A protein surface made largely of charged and polar side chains is already well served by water, so a binder must repay the water it displaces with well-placed contacts of its own. The site considered here, on an ATP-binding protein from Bifidobacterium, poses this problem across several strands and an adjoining helical region, where acidic and basic residues lie side by side. The binder is an antibody Fv. All structures, and the effect of every substitution, are inferred from computer predictions rather than measured.

Target sequence: MFVADFLRELFGNIARYADPTQRYVVLVSAAQDHVTIDVTDRPRQGGTTLEGRHSGLAYYRERVLHAHGDWDVREKRGQWVLHASVPVDNAG

Starting design: VH: QITLKESGPTLVKPTQTLTLTCTFSGFLSGTTYAVISWIRQPPGKALEWLASIESDGDKSYNPSLKSRLTVTKDTSKNQVVLTMTNMDPVDTATYYCAREQSYLFTYWGQGTLVTVSS VL: DIQMTQSPSSLSTSVGDRVTITCRASQDISNKLAWYQQKPGKAPKLLIYDASSLQSGVASRFSGSGSGTDFTFTISSLQPEDVATYFCQQHIGYLWTFGQGTKLEIK

Co-folded model of the target and the binder:
């Protein structure tokens, strides 16, 4: 439930903030006790700010961190990169 | 839980090369996704970021020290190694390794004091 | 380089008092300001990120506020275990820089 809502928000985030002419990658990996999500895209030019992009994800960041998961967001080489790991009690 | 521990010499002579090892464990995503940073604190002074090594092997260095620093990662040993050349008495500091998440240093080792003197 | 100017450099006050420490960035860092606690002989501990968000497991007497260039850290009621040096850090991006620290003591 949470992971599905998070992925839905991530795809919406990509639609709003990523350059639509450039490739993006979303990788989802399930382990026994957690799910990892990795996103890489190129931010669209002009008008779009990282602050708006990050504030749209603030709810999920707080939920992941409260669950003792991992959250790492950075920009490098013109790309926006997110890594998240979400513990899954039901899998464990 | 999550642990980081610095190891290496506590006394180094001027001009020598310092090599420090950070051994870490307990990360949920495993060692592949560990982003490790080195930070130092001279006695009574501010913390100073030295270097980071990211999950994909990318390295970042403090520009003022870049020519003297090398950071490497051995994921099979859960280790990150910092090398700092041409040590000087002003480099006397406590050296920390830390887990970096979204540019925050969320977990720190205990630190190791390195003294540079004759 | 984004320079972080922290004040005061030291502070001595009583158990139960409200403590306020400030941090100023040399340029706009949005809300990307963190606060760390470093007890004597110990490693730093992250308390607050994004100016006002409390790290998991941190006591509610700690709080932060501010955006842009001016930030404030507050302990609502000082406890004996809060004796430490407190540091701010900008975390907006590459070239992470720290304040000089504020040494907090109890009278």
């Amino acid at each position: 439930m949470f992971v599905a809502d998070f992925l839905r928000e991530l795809f919406g985030n990509i639609a709003r903030y990523a350059d639509p002419t450039q490739r993006y990658v979303v990788l989802v990996s399930a382990a026994q006790d957690h799910v990892t999500i990795d996103v890489t895209d190129r931010p669209r030019q002009g008008g779009t700010t990282l602050e708006g992009r990050h504030s749209g994800l603030a709810y999920y960041r707080e939920r992941v961190l409260h669950a003792h998961g991992d959250w790492d967001v950075r920009e490098k080489r013109g790309q926006w990169v997110l890594h998240a790991s979400v513990p899954v009690d039901n899998a464990g | 839980q999550i642990t980081l521990k610095e190891s290496g010499p506590t006394l180094v002579k001027p001009t020598q090369t310092l090599t420090l090892t950070c051994t870490f464990s307990g990360f949920l995503s495993g060692t592949t996704y560990a982003v490790i940073s080195w930070i130092r604190q001279p006695p009574g002074k501010a913390l100073e970021w030295l270097a980071s090594i990211e999950s994909d092997g990318d390295k970042s260095y403090n520009p003022s020290l870049k020519s003297r620093l090398t950071v490497t990662k051995d994921t099979s040993k859960n280790q990150v190694v910092l090398t700092m050349t041409n040590m000087d008495p002003v480099d006397t500091a406590t050296y920390y390794c830390a887990r970096e998440q979204s540019y925050l240093f969320t977990y720190w080792g205990q630190g190791t004091l390195v003294t540079v003197s004759s | 380089d984004i320079q972080m100017t922290q004040s005061p450099s030291s502070l001595s006050t009583s158990v139960g008092d409200r403590v306020t420490i400030t941090c100023r960035a040399s340029q706009d860092i949005s809300n990307k300001l963190a606060w760390y606690q470093q007890k004597p002989g110990k490693a730093p501990k992250l308390l607050i990120y994004d100016a006002s968000s409390l790290q998991s497991g941190v006591a509610s007497r700690f709080s932060g506020s501010g955006s842009g260039t001016d930030f404030t850290f507050t302990i609502s009621s000082l406890q004996p275990e809060d004796v430490a040096t407190y540091f701010c850090q900008q975390h907006i991006g590459y070239l992470w820089t720290f304040g000089q620290g504020t040494k907090l003591e109890i009278k």

Binder residues carry the prefix H: for the heavy chain or L: for the light chain, and residues without a prefix belong to the target. Numbering runs sequentially along each chain and follows no antibody scheme. Each trial modifies the running best, which at first is the starting design.

In trial 1, the binder with H:S29T is predicted to roughly match the running best. In CDR-H1, H:Ser29 hydrogen-bonds to Asp70, His83 and Ser85. Threonine, which adds a methyl group, keeps a bond to Asp70 but otherwise turns to His34, packing against it and bonding to it through the binder's backbone. The exchange appears even, and serine stays.

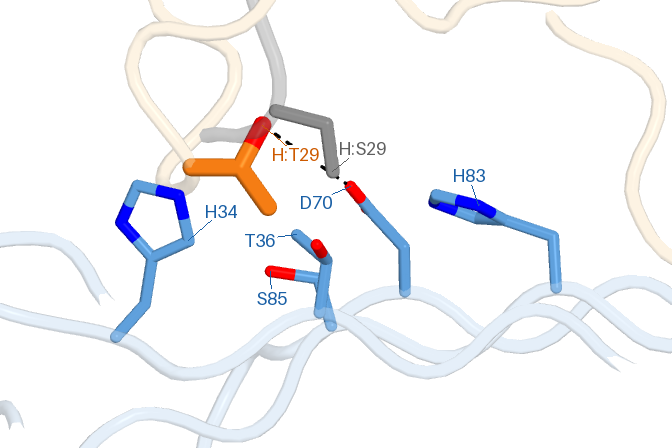
H:S29T is shown with the old side chain in gray, the new one in orange, and target residues including His34, Asp70, His83 and Ser85 in blue. Throughout, dashed lines are the polar contacts of just the one model drawn; the text follows the consensus of the predictions, so the two can differ.

For trial 2, the model estimates that H:D56G leaves binding about the same. H:Asp56, in CDR-H2, forms salt bridges with Lys76 and Arg77, whereas glycine makes no lasting contact. Elsewhere, H:Gln101 gains a hydrogen bond to the backbone of Trp71. Either this compensates, or the lost bridges are worth little because other acidic residues serve the same basic patch. Aspartate is retained.

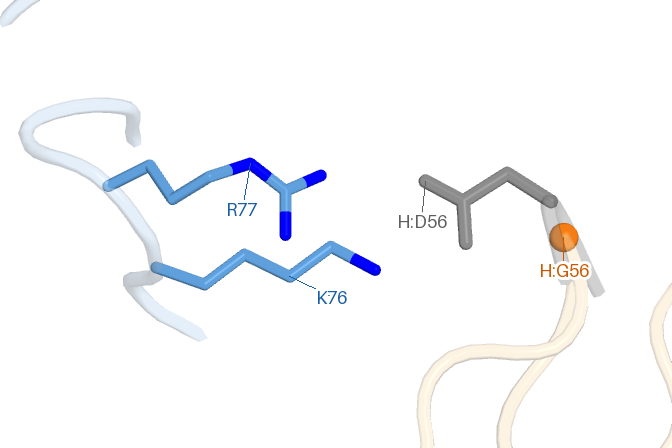
H:D56G is shown beside Lys76 and Arg77.

Given H:S102K and L:Y49A in trial 3, predicted binding drops sharply. H:Ser102, in CDR-H3, hydrogen-bonds to the backbone of Val73, while the framework residue L:Tyr49 rests against Arg61 and bonds to it and to Glu62. The variant cannot be placed reliably on the target. Crowding by lysine and loss of the tyrosine ring are both plausible causes, and neither substitution is kept.

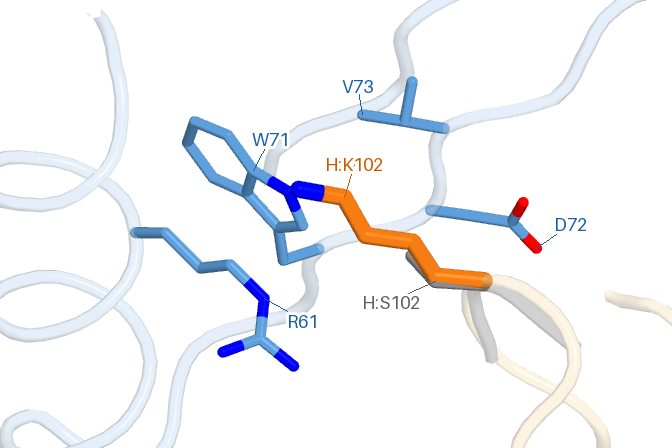
H:S102K is overlaid on the earlier design's pose, near Arg61, Trp71, Asp72 and Val73.

In trial 4, H:L28Q with H:Y103D makes computed binding weaker. H:Leu28, in CDR-H1, lies against His34, Ser85 and Pro87, but glutamine only grazes His68. H:Tyr103, in CDR-H3, packs against Arg74 and bonds to the backbone of Glu75, but aspartate hardly reaches Arg74 despite its complementary charge. The binder also shifts, and H:Ser29 loses its bonds to Asp70 and Ser85. The two effects cannot be separated, and the pair is dropped.

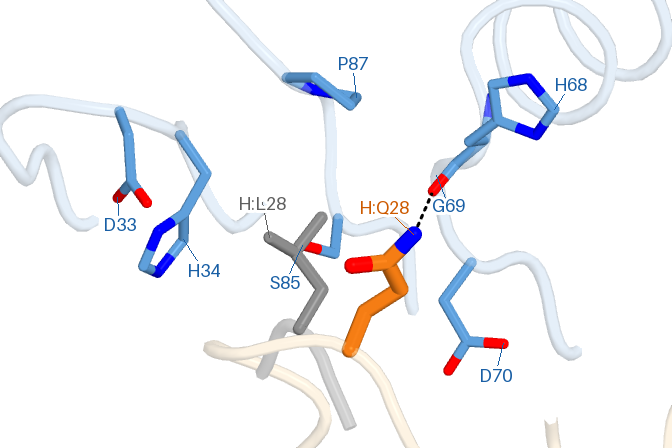
H:L28Q is shown with His34, His68, Asp70, Ser85 and Pro87.

The binder with H:Y33N, in trial 5, is expected to underperform the running best. Both residues pack against His83 from CDR-H1, but with asparagine the backbone hydrogen bond from H:Ser29 to Asp70 disappears. The aromatic ring may cover the histidine better or help hold the loop in shape, and tyrosine stays.

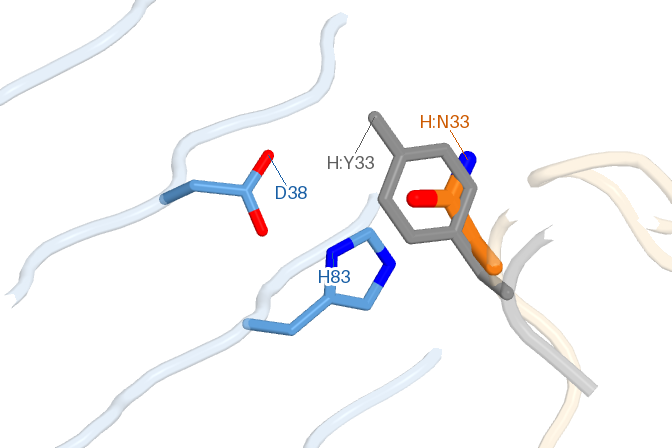
H:Y33N is shown beside Asp38 and His83.

In trial 6, the model estimates that H:S102Y diminishes binding. Serine bonds to the backbone of Val73, whereas the tyrosine variant has no dependable bound arrangement. Both side chains carry a hydroxyl, but tyrosine holds it much farther out on a rigid ring, which probably prevents a close approach to the strand. Serine is retained.

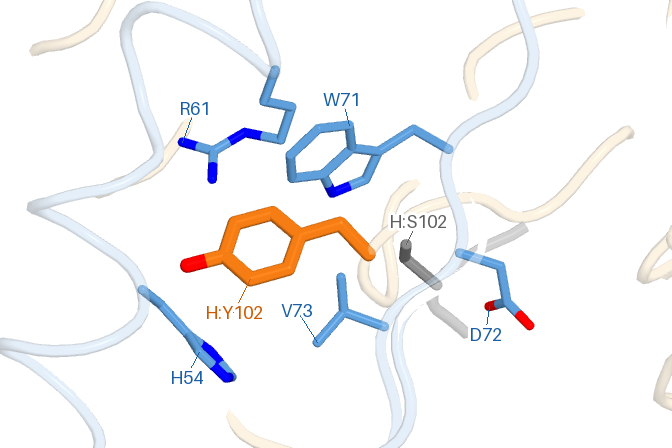
H:S102Y is shown among His54, Arg61, Trp71, Asp72 and Val73.

Given H:L28S in trial 7, predicted binding rises. Serine gives up leucine's packing against His34, Ser85 and Pro87 and hydrogen-bonds to Asp70. Its neighbor H:Ser29 leaves Asp70 and Ser85 for Asp33, and H:Tyr33 gains packing against Asp72. A small polar residue seems to let CDR-H1 settle differently against these acidic side chains. This variant becomes the running best.

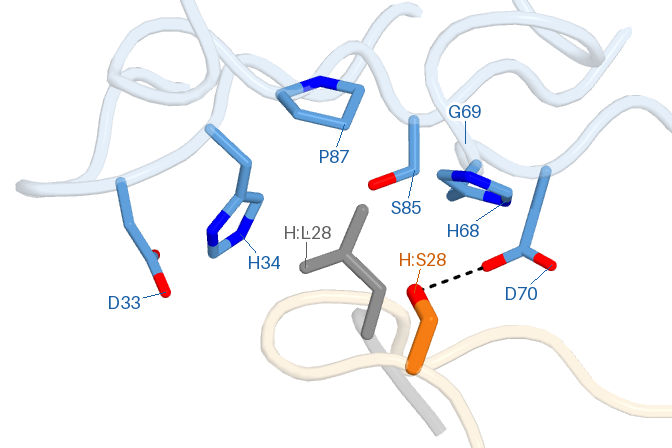
H:L28S is shown with Asp33, His34, Asp70, Ser85 and Pro87.

In trial 8, H:G30R with H:E100T makes modelled binding far weaker. H:Gly30, in CDR-H1, skims His34, Thr36 and Ser85, and H:Glu100, in CDR-H3, forms a salt bridge with Arg74. No trustworthy placement emerges for the variant. Arginine may not fit where glycine sits, and neutral threonine cannot form the bridge, so either could be responsible. Both are discarded.

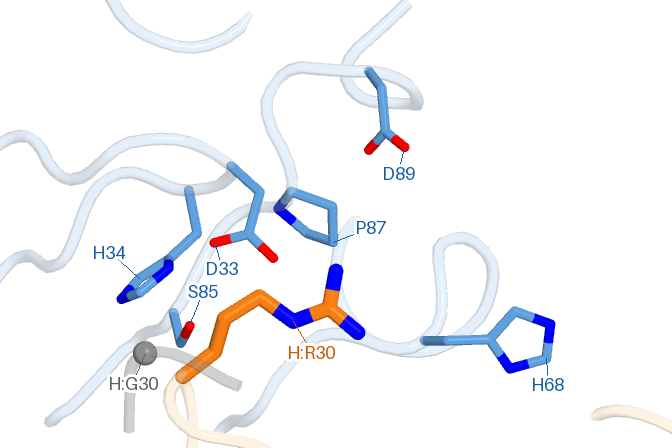
H:G30R is shown near Asp33, His34, Ser85 and Pro87.

The binder with H:A34Y, in trial 9, is predicted to outbind the running best. Neither alanine nor tyrosine at this CDR-H1 position touches the target consistently, so the contacts do not explain the gain. The larger side chain might brace the loop, though that is conjecture. H:A34Y is carried forward alongside H:L28S.

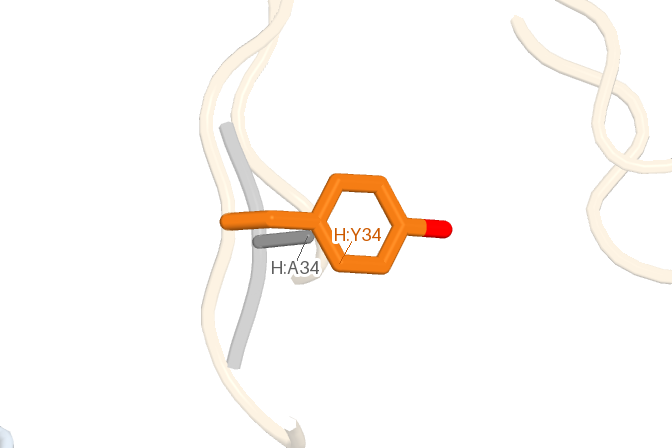
H:A34Y is shown with no target residue close enough to be drawn.

For trial 10, the model estimates that H:D58N with H:Y103A greatly diminishes binding. H:Asp58, in CDR-H2, forms salt bridges with Lys76 and Arg77, which neutral asparagine merely brushes. Alanine loses tyrosine's bond to the Glu75 backbone and nearly all contact with Arg74. The binder shifts, and L:Ser30 loses its hydrogen bond to Glu51. Loosening both loops' hold on the same stretch of target may account for the size of the loss. Neither substitution is kept.

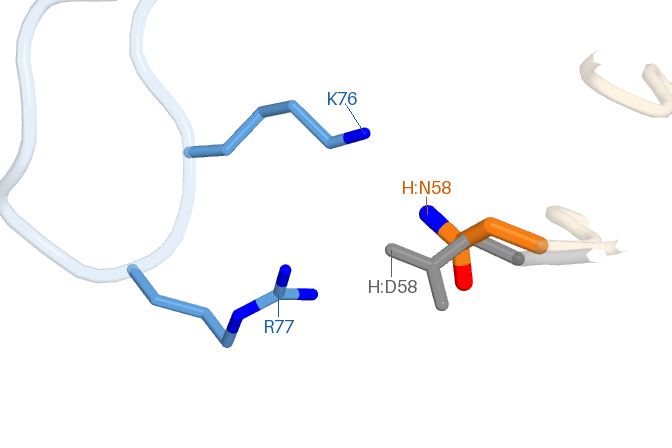
H:D58N is shown beside Lys76 and Arg77.

Given H:D58Y alone in trial 11, computed binding drops. Tyrosine packs against Arg77 in place of the salt bridges, and L:Asn31 gains a hydrogen bond to Glu51, evidently without making up the difference. Negative charge appears to matter more at H:Asp58, which is retained, than at H:Asp56, even though they share the same partners.

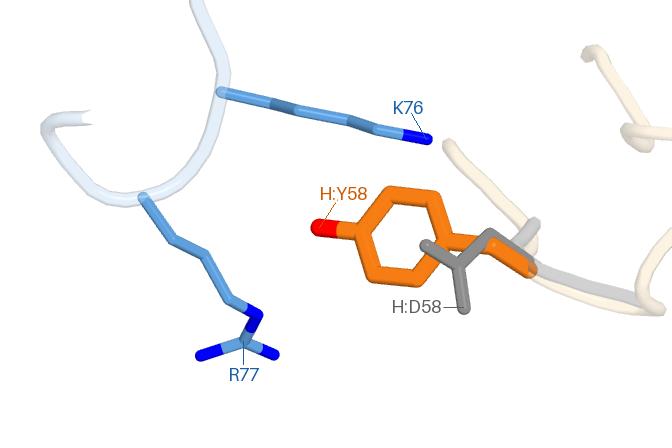
H:D58Y is shown beside Lys76 and Arg77.

In trial 12, H:T32S with H:S102R makes predicted binding much weaker. H:Thr32, in CDR-H1, has only a glancing contact with Thr36, while H:Ser102 now bonds to Asp72 through its own backbone as well as to the backbone of Val73. The variant's position on the target is uncertain. The earlier results with lysine and tyrosine cast suspicion on arginine's bulk, although H:T32S is not tested alone. The running best stands.

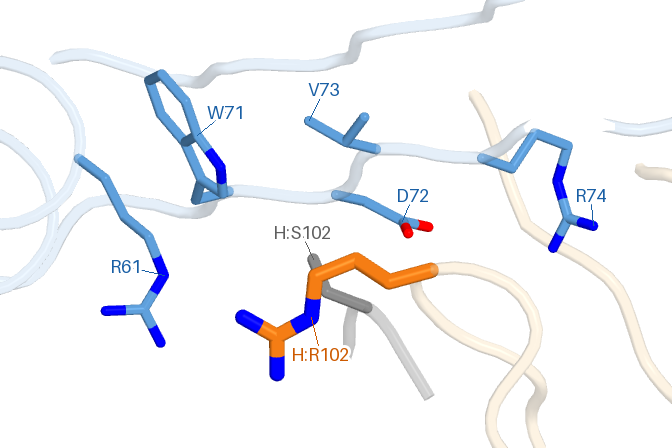
H:S102R is shown among Arg61, Trp71, Asp72, Val73 and Arg74.

The binder with H:Y103R and L:W96R, in trial 13, is expected to outbind the running best. H:Arg103 preserves tyrosine's packing against Arg74 and its bond to the Glu75 backbone, suggesting that reach and a hydrogen-bond donor are what aspartate and alanine lack. In CDR-L3, L:Trp96 has no stable target contact. Both new arginines lie near Arg74, where like charges should repel, though nearby binder carboxylates may soften the penalty.

Elsewhere, H:Ser102 gains a bond to the Trp71 backbone, L:Lys32 bonds to His54, and L:Ile92 packs against Leu50, while the bonds from H:Tyr33 to Arg74 and from L:Ser30 to Glu51 are lost. The benefit may come from this wider adjustment, and neither substitution can be credited alone. Both join the running best.

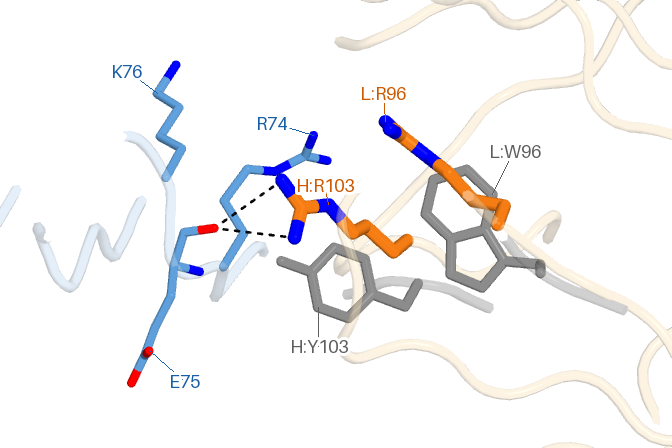
H:Y103R and L:W96R are shown with Arg74, Glu75 and Lys76.

In trial 14, the model estimates that H:T31Y with H:V35Q severely diminishes binding. Within CDR-H1, H:Thr31 packs against Asp70 and hydrogen-bonds to it, while H:Val35 lightly touches Asp72 and Arg74. The variant yields no reliable complex. Tyrosine may be too large for threonine's place, or polar glutamine may unsettle the base of the loop. Both are set aside.

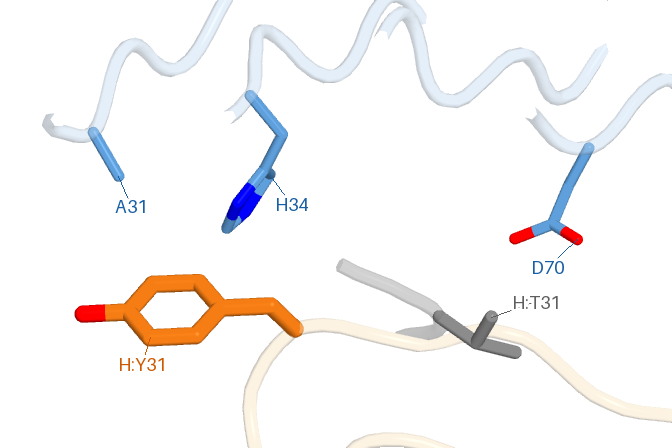
H:T31Y is overlaid on the earlier design's pose, near Ala31, His34 and Asp70.

Given L:N31K in trial 15, predicted binding stays about level. Asparagine at this CDR-L1 position has no persistent partner, and lysine only just reaches Glu51. Opposite charges that meet so loosely probably gain little over remaining in water, and asparagine stays.

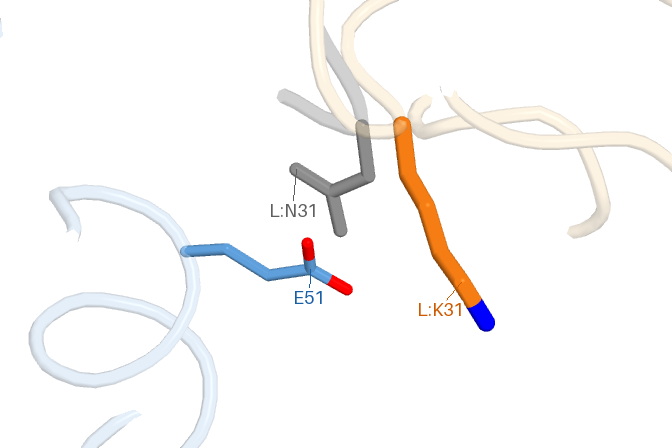
L:N31K is shown beside Glu51.

The highest-ranked design of the series is therefore the variant from trial 13, which carries H:L28S, H:A34Y, H:Y103R and L:W96R. It is predicted to bind far better than the starting design, and its interface is modelled with confidence.

Final design: VH: QITLKESGPTLVKPTQTLTLTCTFSGFSSGTTYYVISWIRQPPGKALEWLASIESDGDKSYNPSLKSRLTVTKDTSKNQVVLTMTNMDPVDTATYYCAREQSRLFTYWGQGTLVTVSS VL: DIQMTQSPSSLSTSVGDRVTITCRASQDISNKLAWYQQKPGKAPKLLIYDASSLQSGVASRFSGSGSGTDFTFTISSLQPEDVATYFCQQHIGYLRTFGQGTKLEIK

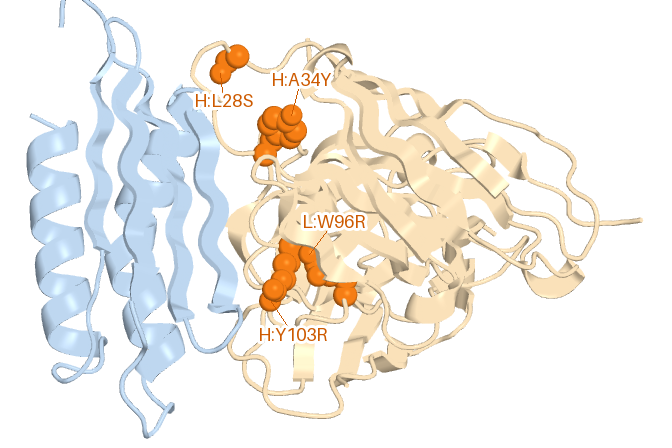
The whole final complex is shown with the target in pale blue, the binder in pale orange, and the side chains that differ from the start as orange spheres.

Against this target, the predictions favor a binder that follows the strand from Asp70 to Lys76 closely and pairs with its charges. H:Arg99 meets Asp70, H:Glu100 meets Arg74, H:Glu54 meets Lys76, and H:Asp58 bridges Lys76 and Arg77. The strand's backbone is best served by the small hydroxyl side chain of H:Ser102 and by a long donor such as H:Arg103, favored together with L:Arg96. In CDR-H1, the preferred pattern is small residues from H:Ser28 to H:Thr31, facing Asp33, Asp70 and Ser85, with aromatic rings at H:Tyr33 and, for less clear reasons, H:Tyr34. The light chain covers the helical region, with L:Tyr49 and L:Asp50 at Arg61, L:Lys32 at His54 and the nonpolar L:Ile92 at Leu50.

The predictions disfavor bulk in place of H:Ser102, loss of the ring at H:Tyr33 and loss of the charge at H:Asp58. On the weaker evidence of paired substitutions, they also disfavor short replacements for H:Arg103, large ones for H:Gly30 or H:Thr31, and removal of the contacts made by H:Glu100 or L:Tyr49.